Q: What is the target, and where does the binder sit on it?

A: It is a TY-Chap N-terminal domain-containing protein from Knoellia subterranea, possibly just one domain of it. An 88-residue minibinder is modelled against a face of strands and the neighbouring loops. All structures and binding outcomes here are computational estimates, and none has been measured.

Q: Here is the target sequence: MIRDLDDRSFLIIRDGSSRAFVQFATRDDRVDAECISNANPTLARPADAAGELRLVELGWTPYTPTDPNWATSVALPATLDQTGRIADMCITALHEVYDVASPDALTYKAWQDPEPERASWDDDEPDEFGETPPPPDPGQNPLPLPDLGLAPE

And the starting binder: HFPGLNPGEEKEEIKLQNFYQQGQFLYVNQKRARELRRELKKNGGKSKADKKELEYVRQRIKIFLQNFNDDELELIFFFAPLIAMMDQ

In silico complex, binder last:
Amino acid sequence: MIRDLDDRSFLIIRDGSSRAFVQFATRDDRVDAECISNANPTLARPADAAGELRLVELGWTPYTPTDPNWATSVALPATLDQTGRIADMCITALHEVYDVASPDALTYKAWQDPEPERASWDDDEPDEFGETPPPPDPGQNPLPLPDLGLAPE
Amino acid sequence: HFPGLNPGEEKEEIKLQNFYQQGQFLYVNQKRARELRRELKKNGGKSKADKKELEYVRQRIKIFLQNFNDDELELIFFFAPLIAMMDQ
């Protein structure tokens, strides 16, 4: 689920046969969601005009020459309604626009990048109470998300 | 069998234009990352906003690369330097 994605987390859900995908990048202050567009040459069945209108109606921001995916985002912390809406936008795009008939064909890839290293040894010195800051989070790759109900890649 | 070699050749030109557009994404984001690194060098790494933006841009590039196989990436990487030359 989207709530299982912490900062620096990424999720791609895709259909191997059509190459259609939705994907997520999580920051500390928002989740960015994207959906494949007709600008991607690997898409087996590009959306027709009605399909693209449907994506606009769902709330996707149209792709541009330098940002070739349909896009949306939600600020964190997000309500259940906001995350549910993003999920509905993704499911509808895959099912209605890109003809993914069943979630059985979908797979996922997810990971969390490690926290950046501190710049100097000064950041590791104990504070006035003798405590040192915790070590950077090593991240996780692959990041298992069993609650999705999808096969990993 | 050879897709895209029908008499019109229009389908193959559209596909190449789409790969070029993917190269534009890569070029723009790689350029932005270089600019942010230069700014962080000037300020001794002290801008938290620039660090977060650089991390975000690097993340966007990483997820983008996952969307293509090696042959497709080869085409995309071919177009990114050509776009850089045209931006001069």

How do they meet?

A: The binder's first helix lies against loops around target Pro41 and Pro68. Its second helix crosses the strands bearing target Phe10, Ile12, Gln23 and Trp111. A loop and the third helix reach target Thr42 and Arg19.

Q: Does the binder mutant with tyrosine in place of Phe19 and glutamate in place of Ile63 show enhanced affinity over the start?

A: No, predicted affinity is greatly diminished, and no reliable pose emerges. Phe19, in the first helix, rests on target Pro41; Ile63, in the second, sits among target Phe10, Ile12, Gln23 and Trp111. Burying a charge there is plausibly costly, though either mutation could be responsible. The start remains the incumbent, the best design so far.

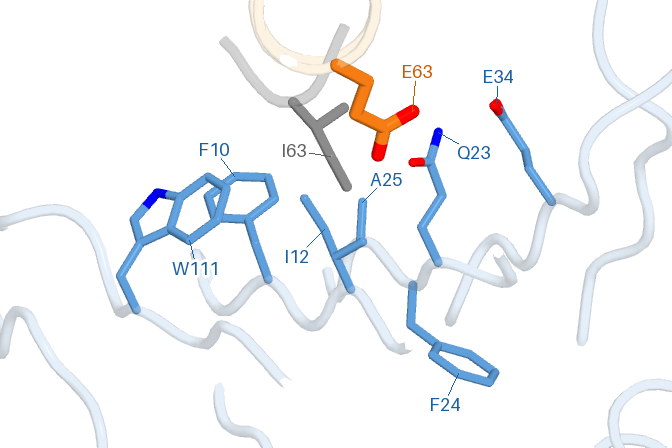
Glutamate (orange) in place of Ile63 (gray), overlaid on the earlier pose, with target residues including Phe10, Ile12 and Trp111 in blue. These views use one predicted model apiece and draw its polar contacts as dashes; the description keeps to bonds found in a majority of the models.

Q: Rate tyrosine in place of Asn18, with valine in place of Ile63, as positive, negative or null for affinity.

A: Strongly negative, the predictions say. Asn18, in the first helix, hydrogen-bonds to the backbone of target Asn38 and touches Ala39 and Pro41. Tyrosine may be too bulky there, while valine shortens the side chain facing the strands. Without a dependable pose, the cause stays open.

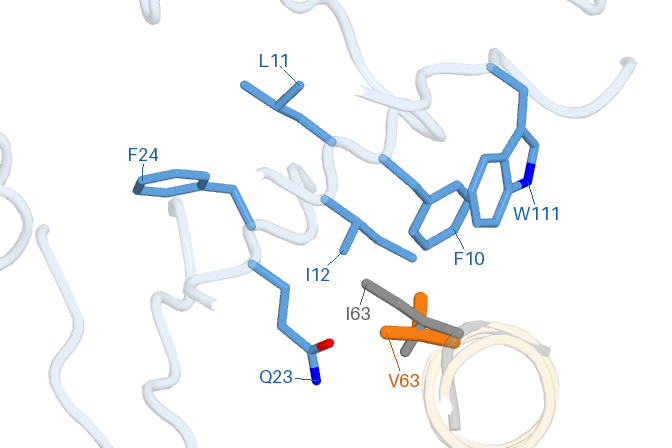
Valine in place of Ile63, overlaid on the earlier pose near target Phe10, Ile12 and Trp111.

Q: Give me a call on histidine in place of Lys62 and tyrosine in place of Asn67: keep, cut or indifferent?

A: Cut; predicted binding worsens sharply, and the binder's placement becomes uncertain. In the incumbent's second helix, Lys62 forms a salt bridge with target Asp113, while Asn67 touches target Phe21 and hydrogen-bonds to Gln23 and, through backbone, Arg19. A large ring may not fit that small polar niche.

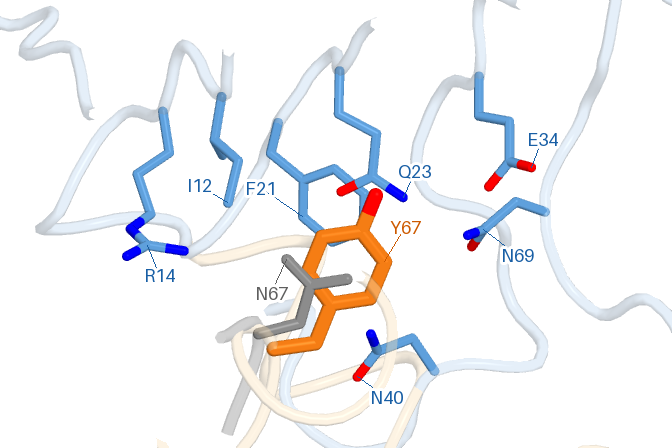
Tyrosine in place of Asn67, overlaid on the earlier pose near target Phe21 and Gln23.

Q: Do leucine in place of Asn18 and methionine in place of Gln22 improve complementarity with the target?

A: Yes, modelled binding improves, making this the incumbent. Both first-helix positions give up hydrogen bonds to the target backbone. Both new side chains lie against target Ala39 and Pro41, and Met22 also reaches Pro68. Nonpolar groups seem to suit this patch, even though binder Tyr56 loses its hydrogen bond to target Asp32 and binder Arg60 its salt bridge to target Glu34.

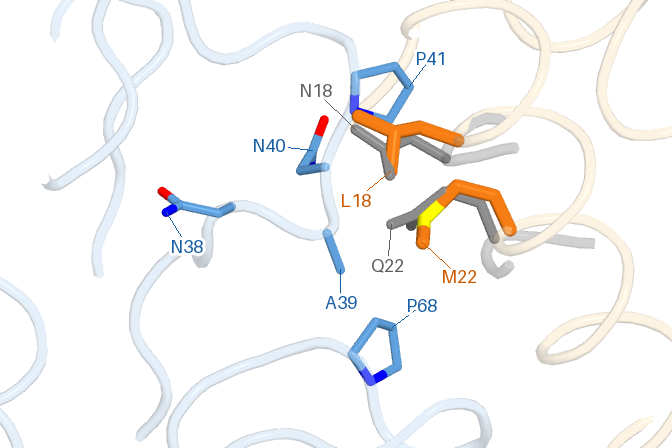
Leucine in place of Asn18 and methionine in place of Gln22, beside target Ala39, Pro41 and Pro68.

Q: Do tyrosine in place of Phe25 and tryptophan in place of Glu72 render the binder less effective?

A: Yes, far less effective in the prediction, with no trustworthy pose. Phe25, in the first helix, leans on target Pro68. Glu72, in the third, pairs with target Arg19 and touches Thr42. Tryptophan cannot make that salt bridge, which may contribute.

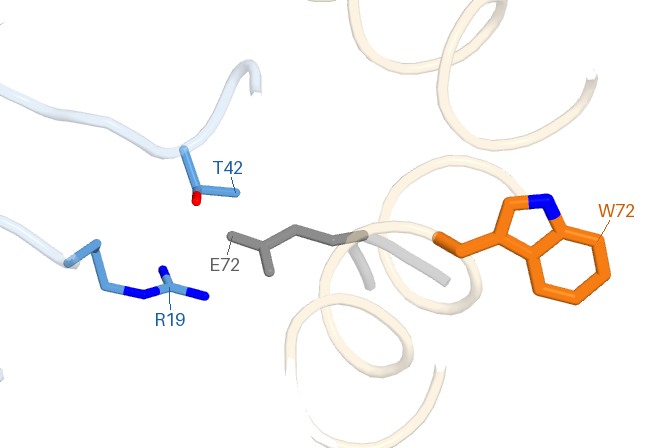
Tryptophan in place of Glu72, overlaid on the earlier pose near target Arg19 and Thr42.

Q: Is affinity enhanced with aspartate in place of Val28 and leucine in place of Asn69?

A: No, computed affinity is much diminished, and the pose is unresolved. Val28, in the first helix, only grazes target Thr66, as the binder's loop residue Asn69 does target Arg19. Such faint contacts don't explain the drop.

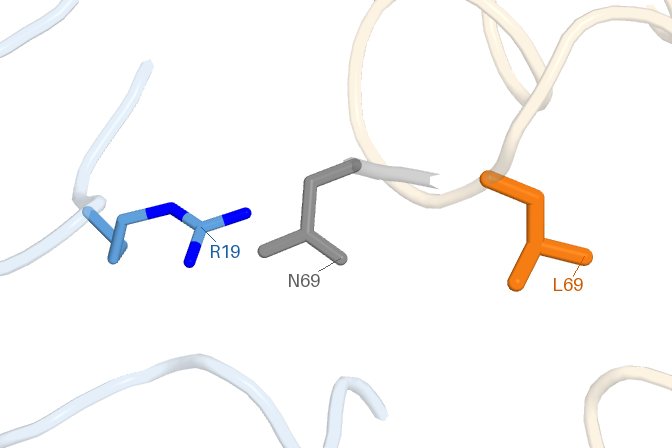
Leucine in place of Asn69, overlaid on the earlier pose near target Arg19.

Q: How do you rate alanine in place of Leu18 with leucine in place of Phe25?

A: Negative for predicted affinity, most likely. Ala18 keeps target Pro41 but no longer reaches Ala39. Leu25 retains target Pro68 and adds Thr66, yet binder Met22 comes off that proline. The smaller side chains probably cover the loops less well.

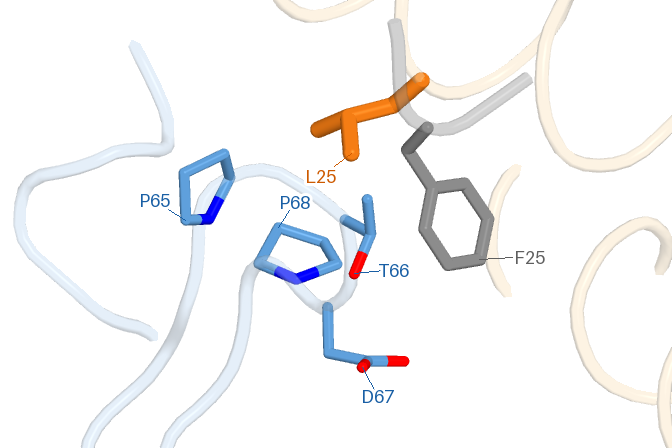
Leucine in place of Phe25, beside target Thr66 and Pro68.

Q: Keep, cut or indifferent on leucine in place of both Phe19 and Phe68?

A: Cut; expected binding is far worse, with no convincing pose. Phe19 covers target Pro41, and Phe68, in the binder's loop, covers target Asn40 and Thr42. Leucine is also hydrophobic, so ring shape or size may matter in at least one position.

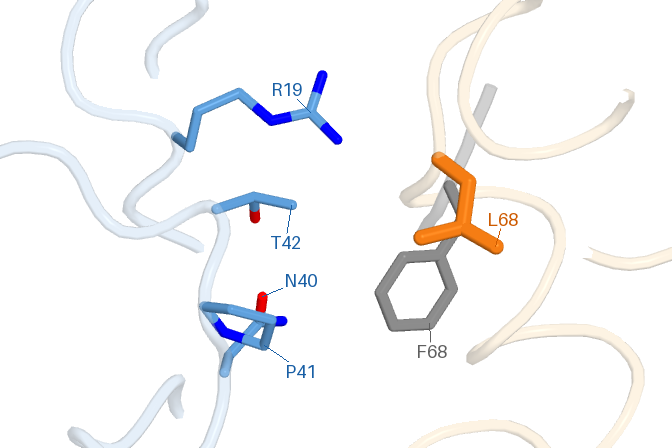
Leucine in place of Phe68, with target Asn40, Pro41 and Thr42.

Q: Do tryptophan in place of Phe25 and aspartate in place of Val28 improve the fit?

A: Yes, predicted binding improves, and this mutant becomes the incumbent. Trp25 keeps target Pro68, lies against Thr66 and hydrogen-bonds to its backbone, which phenylalanine's ring cannot do. Asp28 has no lasting contact. Binder Met22 loses target Ala39 and Pro68, and binder Ile63 loses target Ile12. The contacts point toward tryptophan, but its effect is not isolated. Since Asp28 is accepted here, suspicion for the earlier drop shifts toward Leu69.

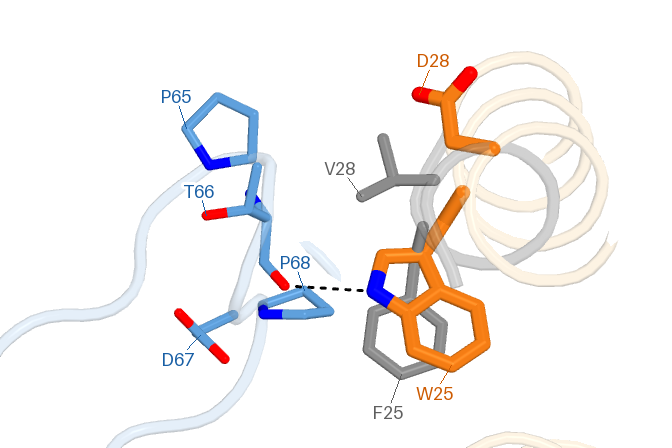
Tryptophan in place of Phe25 and aspartate in place of Val28, near target Thr66 and Pro68.

Q: Is the binder less effective with lysine in place of Gln24 and arginine in place of Lys41?

A: No; it is predicted to be about equally effective, so the incumbent stays. Neither first-helix position steadily touches the target before or after.

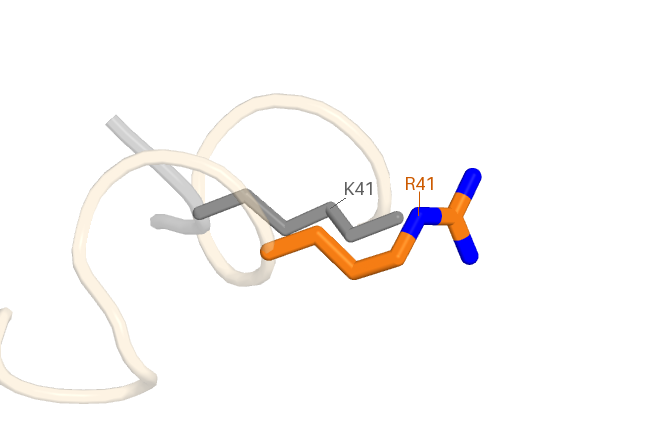
Arginine in place of Lys41, with no target residue close enough to draw.

Q: Does the mutant with alanine in place of Gly23 and arginine in place of Tyr56 show enhanced affinity?

A: Yes, enhanced in the prediction, and it takes over as incumbent. The contacts don't explain why. Tyr56, in the second helix, only brushes target Arg27, Arg30 and Asp32, and Arg56 puts a like charge near Arg27. Ala23 makes no steady contact, though it may stabilize the first helix better than glycine. Meanwhile, binder Met22 regains target Ala39, and binder Phe68 loses target Asn40.

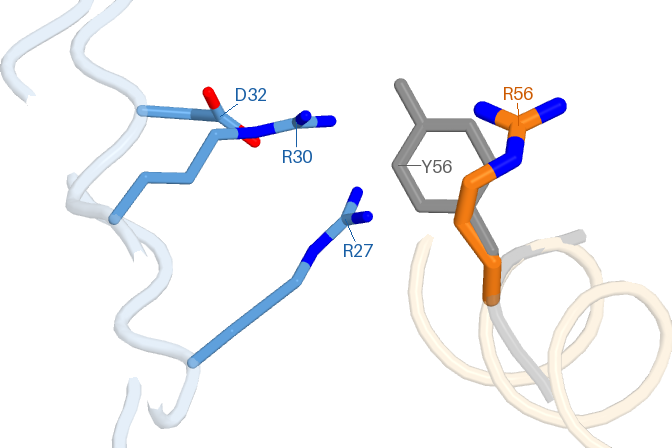
Arginine in place of Tyr56, near target Arg27, Arg30 and Asp32.

Q: Rate phenylalanine in place of Leu18 with valine in place of Glu55.

A: Strongly negative for computed affinity. Phe18 adds target Asn40 to Ala39 and Pro41. In the second helix, Glu55 skims target Arg8 and Pro116, whereas Val55 meets target Arg27, and binder Ile63 regains target Ile12. However, binder Phe19 and Met22 both lose target Pro41, and Met22 loses Ala39 too. The larger ring may displace its neighbours.

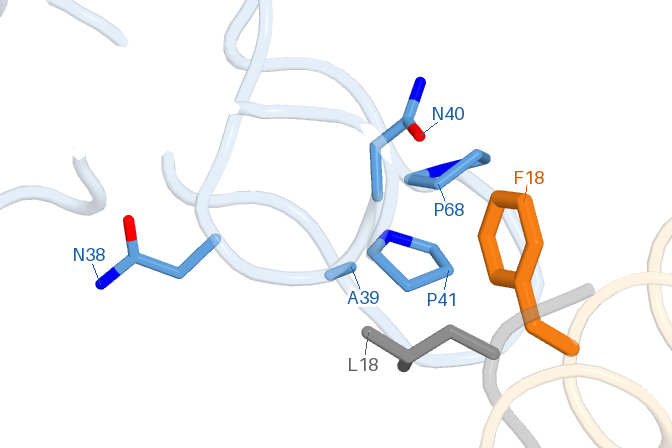
Phenylalanine in place of Leu18, beside target Ala39, Asn40 and Pro41.

Q: What is your call on histidine in place of Lys62 and threonine in place of Ile63?

A: Indifferent; predicted binding is flat, and neither is carried forward. His62 loses the salt bridge to target Asp113 but stays against Trp111 and hydrogen-bonds to it. Thr63 makes only faint contact with the strands where isoleucine nestles, and binder Gln59 gains a hydrogen bond to target Arg27. Gains may offset losses. Tolerance of His62 also makes Tyr67 the likelier problem in that earlier pair.

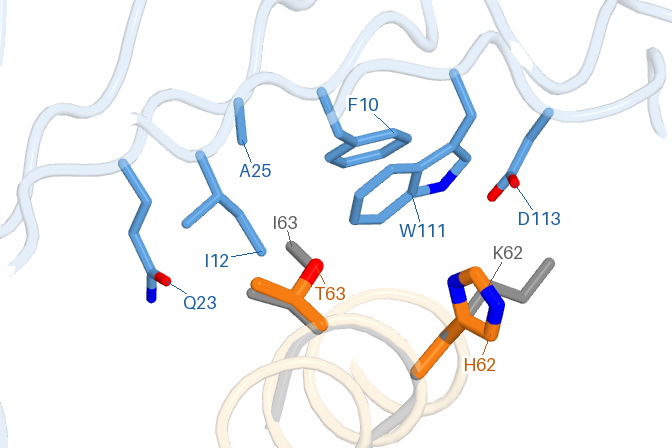
Histidine in place of Lys62 and threonine in place of Ile63, near target Phe10, Trp111 and Asp113.

Q: Does complementarity improve with tryptophan in place of Leu18 and leucine in place of Glu55?

A: No, modelled binding worsens greatly. Trp18 adds target Asn40 and a hydrogen bond to the Ala39 backbone, and Leu55 meets target Arg27. The pose shifts, bringing binder Lys15 to target Pro41 and binder Gln59 to target Thr26 and Arg27. Binder Phe19 and Met22 lose the same contacts as with Phe18, again suggesting crowding.

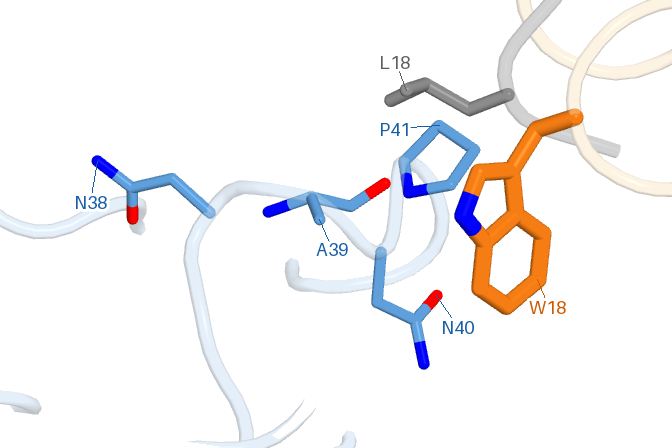
Tryptophan in place of Leu18, beside target Ala39, Asn40 and Pro41.

Q: Do aspartate in place of Arg56 and valine in place of Ile63 make the binder less effective?

A: Yes, less effective by prediction. Asp56 turns the like-charge encounter with target Arg27 into a salt bridge, and binder Gln59 hydrogen-bonds to that arginine too. But Val63 loses target Gln23 while keeping Phe10 and Trp111, and binder Arg60 loses its bridge to target Glu34, which is present again in the incumbent. A new charge pair need not bring a net gain.

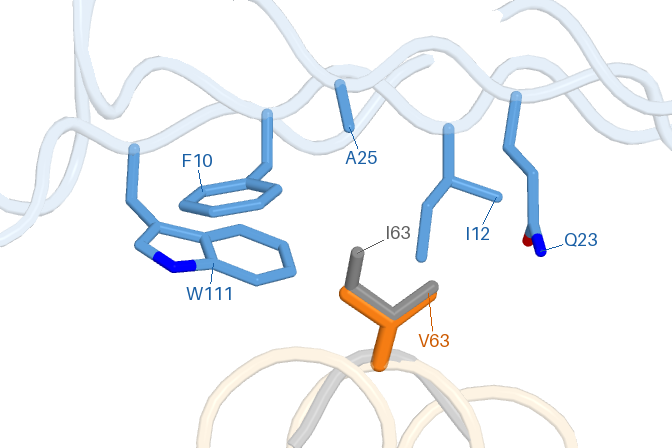
Valine in place of Ile63, near target Phe10, Gln23 and Trp111.

Q: Is affinity enhanced by serine in place of Met22 and tyrosine in place of Ile63?

A: No, predicted affinity falls steeply. Tyr63 adds contact with target Ile12 and Ala25 and hydrogen-bonds to the backbone of Phe24 and Ala25. Ser22, though, hardly reaches target Ala39 and Pro41 and misses Pro68. Losing methionine's coverage may outweigh the additions, or tyrosine may itself fit poorly.

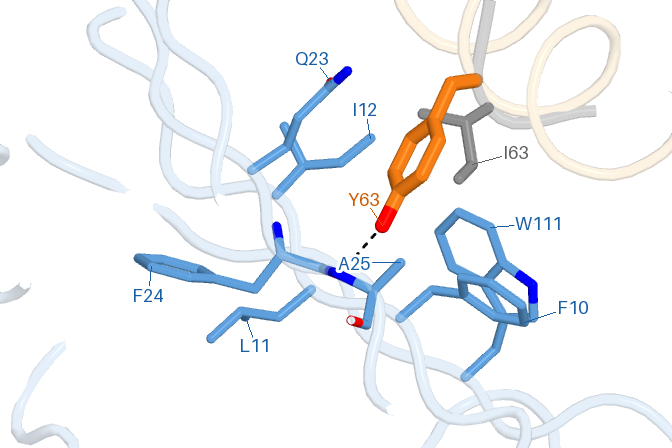
Tyrosine in place of Ile63, among target Phe10, Phe24, Ala25 and Trp111.

Q: Positive, negative or null for phenylalanine in place of Met22 and isoleucine in place of Arg56?

A: Heavily negative for expected affinity, with no credible pose. Flexible Met22 spans target Ala39, Pro41 and Pro68, where a rigid ring may not settle. Isoleucine removes the charge near target Arg27, and its share is unknown.

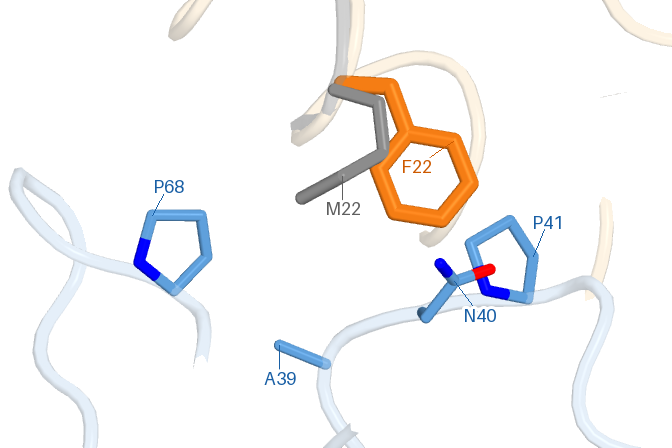
Phenylalanine in place of Met22, overlaid on the earlier pose near target Ala39, Pro41 and Pro68.

Q: Keep, cut or indifferent on glutamate in place of Phe19 and histidine in place of Arg60?

A: Cut; computed binding is far worse, and the binder cannot be placed reliably. Glutamate puts a charge where a ring covers target Pro41. Histidine, shorter and mostly neutral, is unlikely to replace Arg60's salt bridges from the second helix to target Glu34 and Asp67. Either could matter.

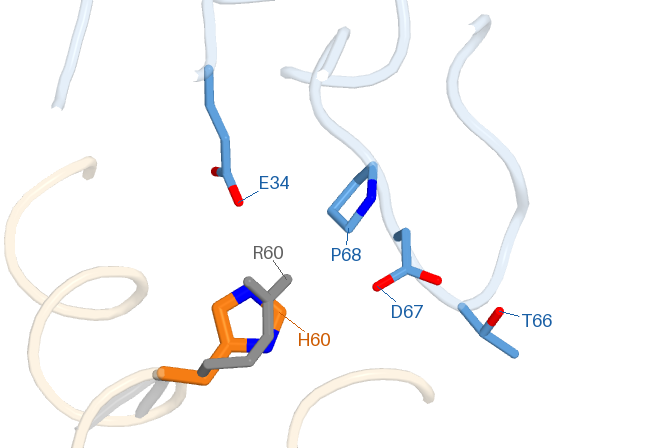
Histidine in place of Arg60, with target Glu34 and Asp67.

Q: Which design is best overall?

A: The one carrying Leu18, Met22, Ala23, Trp25, Asp28 and Arg56. It has a confidently modelled interface and is predicted to bind far better than the start. Its sequence is: HFPGLNPGEEKEEIKLQLFYQMAQWLYDNQKRARELRRELKKNGGKSKADKKELERVRQRIKIFLQNFNDDELELIFFFAPLIAMMDQ

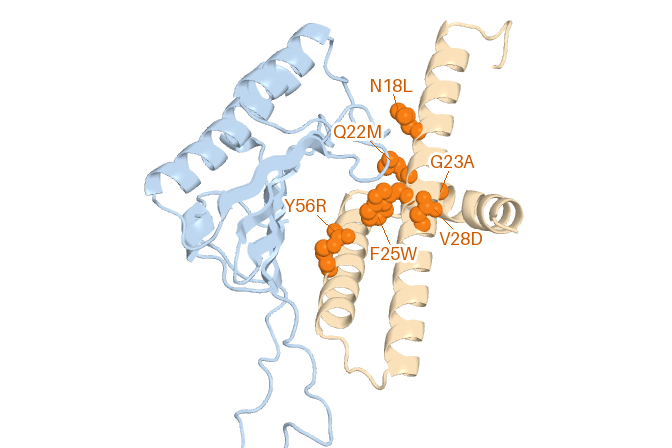
The whole final complex, with the target pale blue, the binder pale orange and side chains that differ from the start as orange spheres.

Q: What does this target want from a binder?

A: The predictions favor nonpolar coverage of target Ala39, Pro41 and Pro68 by the first helix: medium-sized Leu18, aromatic Phe19, flexible Met22, and Trp25 with its hydrogen bond to the backbone of target Thr66.

Across the strands, they favor a compact, uncharged residue such as binder Ile63 against target Phe10 and Trp111, ringed by polar partners. Binder Arg60 pairs with target Glu34 and Asp67, binder Gln66 with target Lys109, and binder Asn67 with target Gln23, while binder position 62 appears to accept lysine or histidine. Beyond that helix, the favored design keeps aromatic Phe68 on target Pro41 and Thr42, and acidic Glu72 by target Arg19.

They disfavor mutants with rings or very small side chains at binder positions 18 and 22, glutamate or tyrosine at 63, or replacements for Phe19, Arg60, Asn67, Phe68, Asn69 or Glu72. Because the mutations come in pairs, each of these single-position preferences is an inference.